Client: The target is the DUF2200 domain-containing protein from Lactobacillaceae.

Target sequence: MASPKIFDLTTAKLYQLYLNKVLRKDHTEEELDQILVWLWDDNIDMSDFKQSNMTLRELIGSTPINSNASLIKGVVCGVRIEDIEDHDMQVLRYMDKLVDELAKGKKMASIIRT

Starting minibinder: SEEERLIDEAKDEAENLVMKLVGAPKSEQEDALRELEKKYPPKIAKQIRQTYEIFKKEVEEALRQ

The two are predicted to dock like this:
Amino acid sequence: MASPKIFDLTTAKLYQLYLNKVLRKDHTEEELDQILVWLWDDNIDMSDFKQSNMTLRELIGSTPINSNASLIKGVVCGVRIEDIEDHDMQVLRYMDKLVDELAKGKKMASIIRT
Amino acid sequence: SEEERLIDEAKDEAENLVMKLVGAPKSEQEDALRELEKKYPPKIAKQIRQTYEIFKKEVEEALRQ
Repeated sequence: MASPKIFDLTTAKLYQLYLNKVLRKDHTEEELDQILVWLWDDNIDMSDFKQSNMTLRELIGSTPINSNASLIKGVVCGVRIEDIEDHDMQVLRYMDKLVDELAKGKKMASIIRT
Repeated sequence: SEEERLIDEAKDEAENLVMKLVGAPKSEQEDALRELEKKYPPKIAKQIRQTYEIFKKEVEEALRQ
């Protein structure tokens, strides 16, 4: 079964989509970088992430995430994150959820789960 | 204002729906879009559809590159 088309998106393109949203909501590139560095457990190079043609499929399949990511709960994109069985889809929704929280003005201390 | 807050929320949901449904059958996308529109007053619902289509094109272009 073919994986969803969204996973063909490159990290550079995803970053640009997220950055546009965050800036529109009067938040900063530095804040976006902070949540991504946390989720990916400092296993990504942000300068490379912003410019890479690596697909999301490749990134998620090869790169560990923060062990506290499972503390990210709730609904985003109409689905409850803790109920998602497919790892790749769950990681994408983790990123979507964190960006959504930043865009809605949640404090960094609440977004980063410890 | 309250109306501005609802519009912002509706646009955010429309964009999230694109992220969920890009590449899905058109009937599935239309069904989901109609359900989203029901959550909001009619004049805000028009902005949902506009935002959905604009963002969908942006994501599709990003996928082509």

Consultant: Every structure and every effect on binding discussed here is computed, not measured.

Client: The first variant combines D8K and A62E. What happens?

Consultant: The binder's Asp8, in helix 1, only grazes the target's Lys25, while Ala62, in helix 3, rests against the target's Lys13. The pair is predicted to be very harmful, leaving no reliable pose. Lys8 may be repelled by Lys25, but the two changes cannot be separated. The starting design remains the template that variants are built on and compared with.

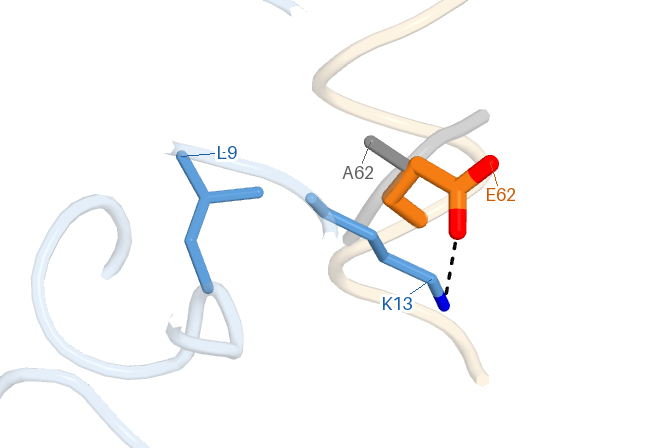
A62E beside the target's Leu9 and Lys13, with the old side chain gray, the new one orange and target residues blue. Throughout, dashed lines are the polar contacts of just the one model drawn; the text follows the consensus of the predictions, so the two can differ.

Client: What about L63M alone?

Consultant: Leu63, near the end of helix 3, nestles against the target's Lys5, Asp8 and Leu9. By the model, this variant is less likely to bind. Met63 keeps Lys5 and Leu9 but misses Asp8. Elsewhere, the binder's Gln65 loses its hydrogen bond to Lys13, although the binder's own Asp8 gains a salt bridge to Lys25. Branched leucine probably fits this patch better than flexible methionine.

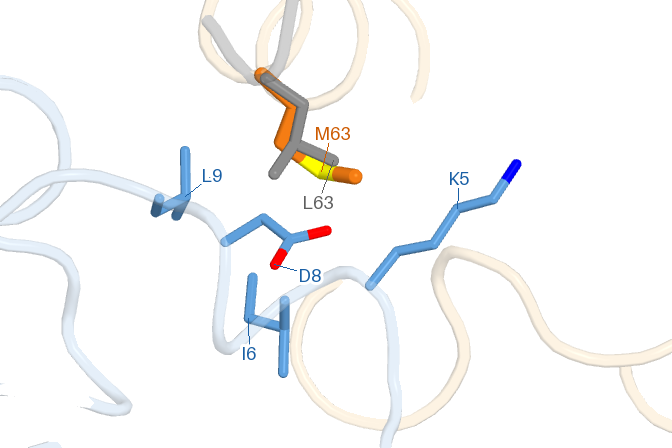
L63M with the target's Lys5, Ile6, Asp8 and Leu9.

Client: And E15K with E58D?

Consultant: Glu15, in helix 1, forms a salt bridge with the target's Arg24, and Glu58, in helix 3, leans on the target's Leu17. Binding becomes far less likely, by the model, and no dependable complex emerges. A lysine facing Arg24 would turn attraction into repulsion, though the shorter Asp58 could also contribute.

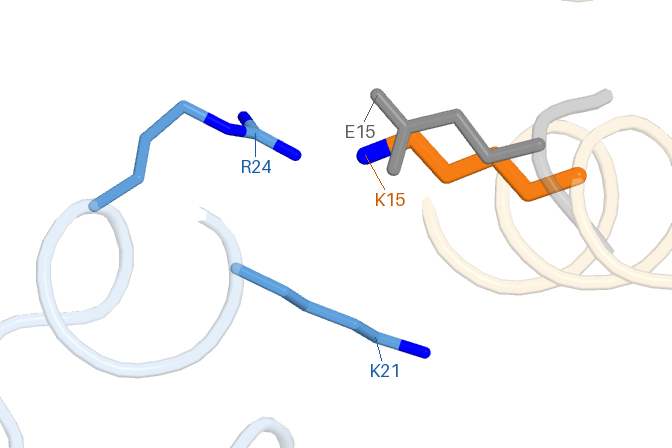
E15K near the target's Lys21 and Arg24.

Client: What does V22D do?

Consultant: Val22, in the loop after helix 1, touches the target's Ile6. The change is predicted to be harmful. Asp22 lies against Lys5 and Ile6 and hydrogen-bonds to their backbone, but those bonds may not repay the cost of drawing a charge out of water next to isoleucine.

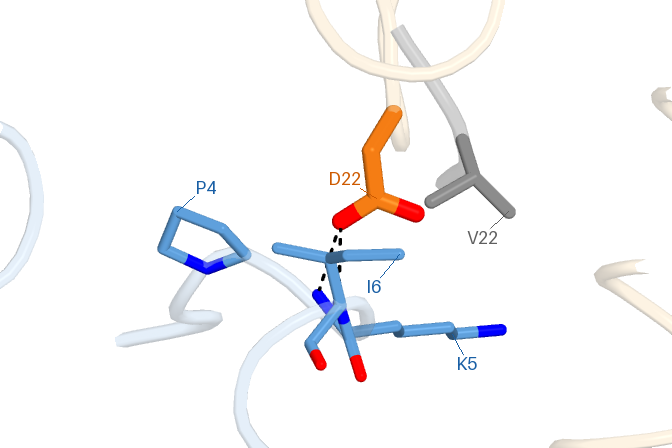
V22D beside the target's Pro4, Lys5 and Ile6.

Client: How do G23L and L63I fare together?

Consultant: Gly23, in the same loop, brushes the target's Lys5, and Leu63 covers its Lys5, Asp8 and Leu9. This variant is much less likely to bind, by the model, with no trustworthy pose. The loop may need glycine's flexibility, or isoleucine, which branches closer to the backbone, may suit the helix and the patch poorly.

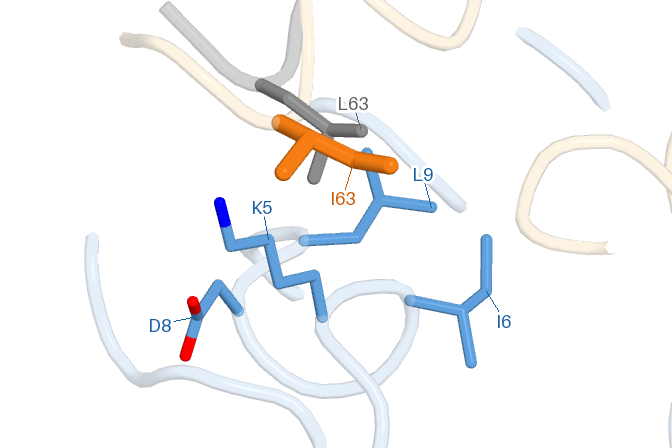
L63I with the target's Lys5, Ile6, Asp8 and Leu9.

Client: What about N16F with M19F?

Consultant: Both are in helix 1, where Asn16 touches the target's Cys77 and Met19 its Ile6. The pair is predicted to be very helpful and becomes the template. Phe16 lies against the target's Val76, Asp96 and Asp100, with a backbone hydrogen bond to Arg93. Phe19 reaches Ile6, Leu14, Leu17, Tyr18, Leu92 and Asp96. The binder's Asp12 and Glu15 gain salt bridges to Lys21, and its Leu17 replaces its Lys20 against Cys77. Burying more of this largely hydrophobic surface probably explains the gain, though neither change can take the credit alone.

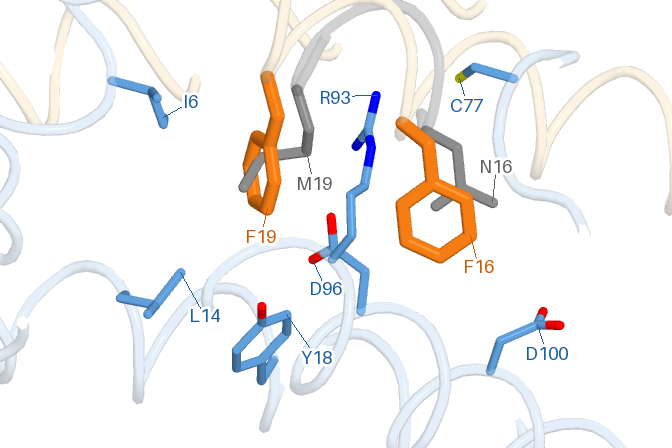
N16F and M19F among the target's Ile6, Leu14, Tyr18, Cys77, Arg93, Asp96 and Asp100.

Client: And F16L on that template?

Consultant: Phe16 contacts the target's Val76, Asp96, Asp100 and Arg93. The swap is predicted to be harmless, but brings no gain, so Phe16 stays. Leu16 keeps Val76, Asp96 and the backbone bond to Arg93, while the Asp100 contact and the bridge from the binder's Glu15 to Lys21 disappear. Hydrophobic bulk seems sufficient here, even without a ring.

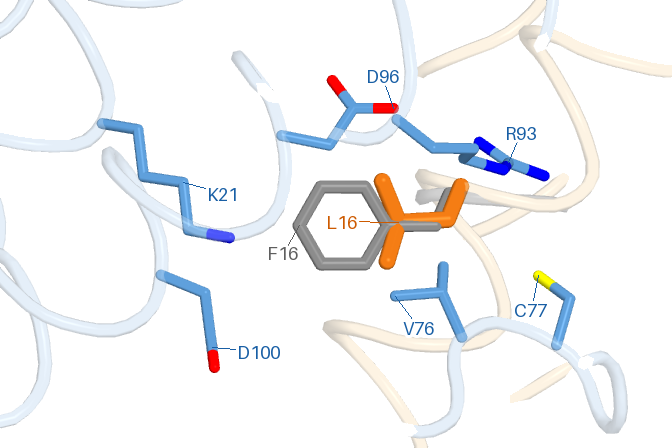
F16L with the target's Lys21, Val76, Cys77, Arg93, Asp96 and Asp100.

Client: How about A62R and L63F?

Consultant: Ala62 sits against the target's Lys13, and Leu63 against its Lys5, Asp8 and Leu9. The model makes this variant far less likely to bind and cannot place it with confidence. Arginine might repel Lys13, and phenylalanine might crowd the space leucine fills.

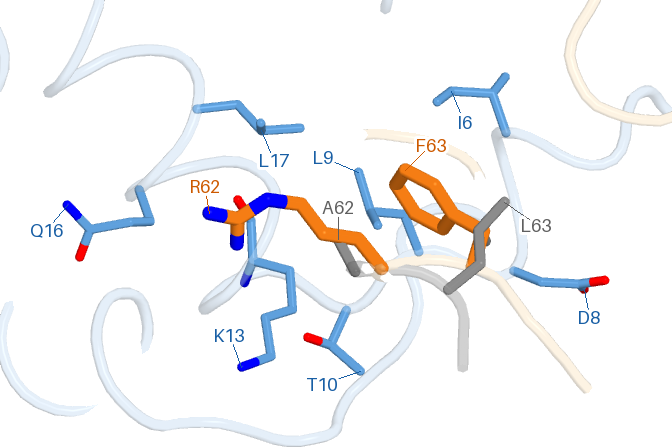
A62R and L63F overlaid on the template's pose, near the target's Asp8, Leu9, Lys13 and Leu17.

Client: What follows from D12N with E15K?

Consultant: Asp12, in helix 1, pairs with the target's Lys21 but also lies near the like-charged Asp100. Glu15 bridges Lys21 and Arg24. Together the changes are predicted to be severely harmful, and no reliable pose remains. Both acids facing this basic patch are gone and a positive charge is added, which probably outweighs any relief near Asp100.

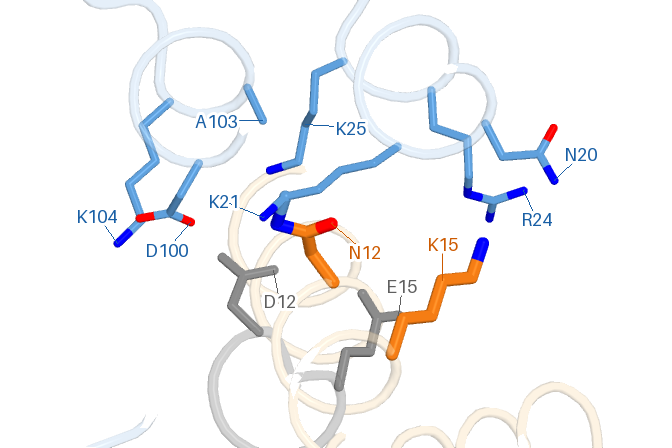
D12N and E15K near the target's Lys21, Arg24, Lys25, Asp100 and Lys104.

Client: And E15M with L63H?

Consultant: Glu15 holds the target's Lys21 and Arg24, while Leu63 meets its Lys5, Asp8 and Leu9. Again binding is much less likely, by the model, with no convincing complex. Methionine cannot form salt bridges, and histidine is more polar than leucine, so both sites may be weakened.

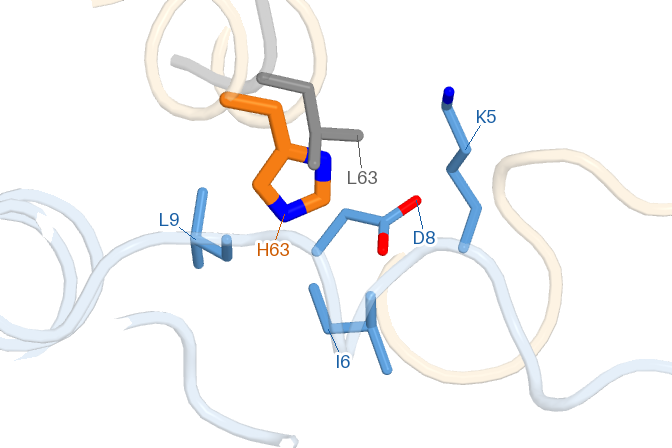
L63H overlaid on the template's pose, with the target's Lys5, Ile6, Asp8 and Leu9.

Client: What about E13D and L63R?

Consultant: Glu13, in helix 1, makes only glancing contact with the target's Cys77, and Leu63 occupies the patch around its Leu9. The predicted harm is large, and the pose becomes uncertain. Arginine would put a charge beside Leu9 and near Lys5, while aspartate favors helices less than glutamate does. Either could matter.

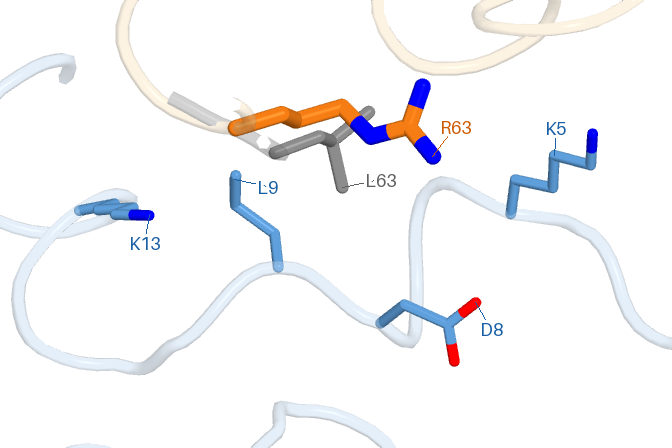
L63R beside the target's Lys5, Asp8, Leu9 and Lys13.

Client: What is the effect of V22F?

Consultant: In this template, Val22 touches the target's Lys5 and Ile6. The change is predicted to be very harmful. Phe22 touches the same residues, and the binder's Lys20 gains a hydrogen bond to the Cys77 backbone. However, Glu15 loses the target's Lys21, Phe16 loses its backbone bond to Arg93, and Gln65 leaves Lys13. The larger ring may nudge the whole binder out of position.

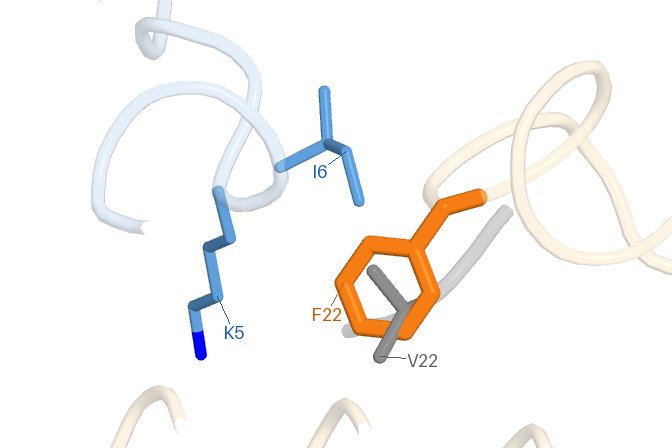
V22F beside the target's Lys5 and Ile6.

Client: And D12S?

Consultant: Asp12 has its salt bridge with the target's Lys21 and sits close to Asp100. This variant is more likely to bind, by the model, and becomes the template. Ser12 hydrogen-bonds to the target's Lys21, Asp100 and Lys104. A small neutral hydroxyl can partner either charge, so it probably removes the repulsion from Asp100 while keeping a link to Lys21.

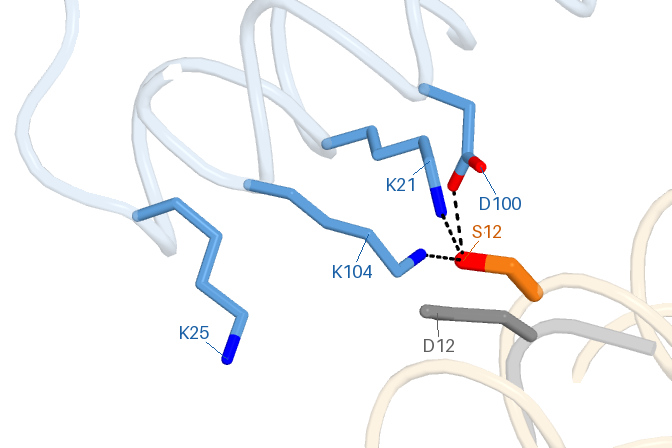
D12S among the target's Lys21, Lys25, Asp100 and Lys104.

Client: How does E9Y with F16L compare?

Consultant: Glu9, in helix 1, just reaches the target's Lys104, and Phe16 contacts Val76, Asp96, Asp100 and Arg93. The combination is predicted to be harmful. Tyr9 only skims Val75 and Lys104, and Leu16 again gives up Asp100. Since F16L was harmless earlier, suspicion falls on removing an acid near Lys104, although leucine might behave differently alongside Ser12.

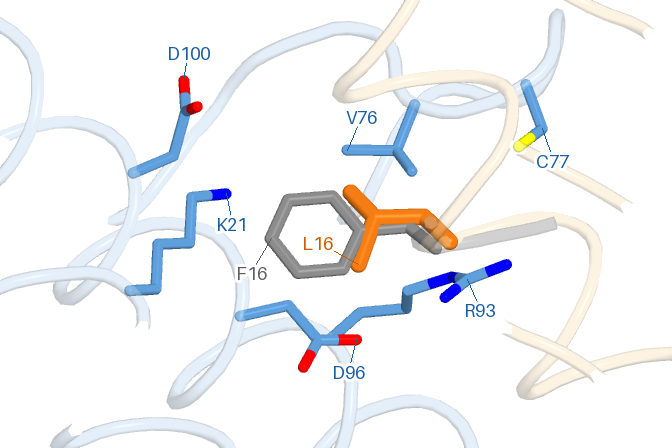
F16L near the target's Lys21, Val76, Cys77, Arg93, Asp96 and Asp100.

Client: What about D8N and L63E?

Consultant: The binder's Asp8 now forms a salt bridge with the target's Lys25, and Leu63 still lies against Lys5, Asp8 and Leu9 of the target. By the model, the variant is far less likely to bind and has no dependable pose. Asn8 gives up the charge pairing, and Glu63 could be repelled by the target's Asp8.

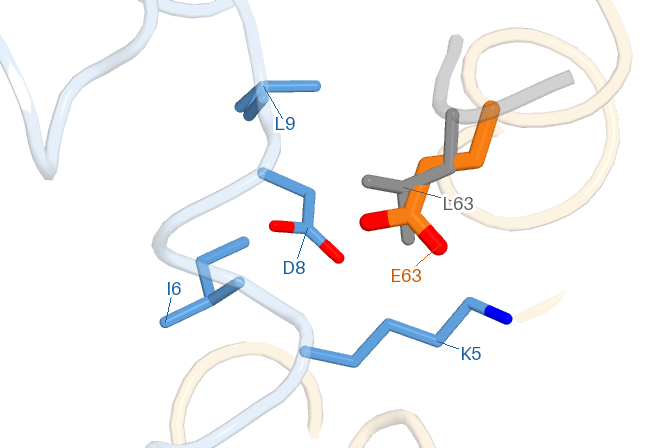
L63E overlaid on the template's pose, with the target's Lys5, Ile6, Asp8 and Leu9.

Client: And E15D with L63D?

Consultant: Glu15 spans the target's Lys21 and Arg24, and Leu63 covers its Lys5, Asp8 and Leu9. These changes are predicted to be strongly harmful. Asp15 keeps only Lys21. Asp63 retains Leu9 and makes a backbone hydrogen bond to Lys13. The binder's Ser12 loses Lys21, Val59 replaces Phe55 against the target's Leu17, and Glu58 picks up Arg24. Helix 3 appears to shift, and a shorter reach at 15 and a charge at 63 may both be costly.

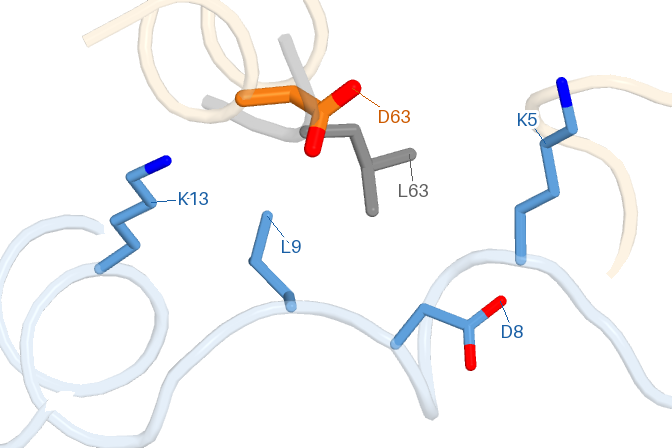
L63D beside the target's Lys5, Asp8, Leu9 and Lys13.

Client: What happens with F19M and F55L?

Consultant: Phe19 contacts the target's Ile6, Leu14, Leu17, Tyr18, Leu92 and Asp96, and Phe55, in helix 3, rests on that same Leu17. The pair is predicted to be harmless but no better, so the template stands. Met19 keeps only Ile6 and Leu92, and Leu55 makes no lasting contact. The binder's Ser12 loses Lys21, and Glu15 comes near the like-charged Asp100. New contacts from Val59 to the target's Leu17 and from Lys20 to its Met89 may compensate, but the contacts do not fully explain this tolerance.

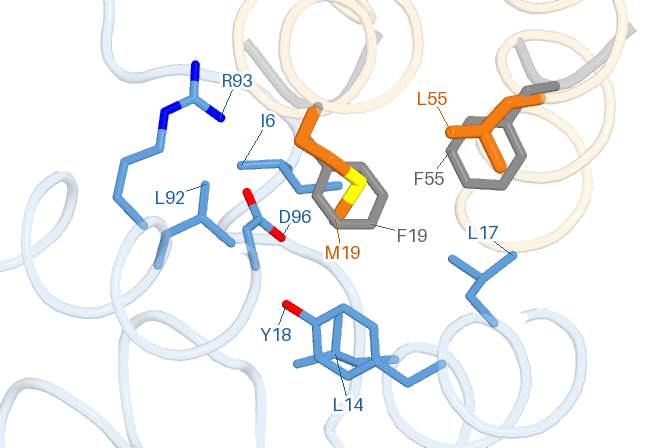
F19M and F55L with the target's Ile6, Leu14, Leu17, Tyr18, Leu92, Arg93 and Asp96.

Client: Which design is best overall?

Consultant: The one carrying D12S, N16F and M19F. By the model, it is far more likely to bind than the starting design, and its interface is confidently predicted.

Final sequence: SEEERLIDEAKSEAEFLVFKLVGAPKSEQEDALRELEKKYPPKIAKQIRQTYEIFKKEVEEALRQ

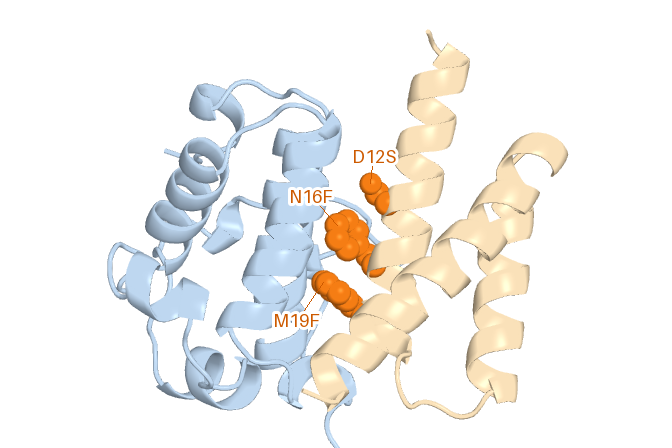
The final complex, with the target pale blue, the binder pale orange and side chains that differ from the start as orange spheres.

Client: So what does this target want from a binder?

Consultant: The predictions favor hydrophobic side chains at binder positions 16 and 19, covering the target's Val76 and the surface around Ile6, Leu14, Tyr18 and Leu92. The best design has phenylalanine at both, though leucine at 16 and methionine at 19 are each tolerated in one setting.

Beside this core, they favor a small neutral hydrogen-bonding residue at 12, between the target's Lys21, Asp100 and Lys104. They also favor glutamate at 15 for Lys21 and Arg24, and aspartate at 8 for Lys25, although those two were only changed alongside other positions.

At the edges, the favored residues are valine at 22, against the target's Ile6, and leucine at 63, against Lys5, Asp8 and Leu9, with alanine kept at 62 beside Lys13. Avoid an acid or a large ring at 22, and be wary of positive charges facing the target's basic patch. Leave Leu63 in place, since every variant that replaces it, even with methionine alone, is predicted to be less likely to bind.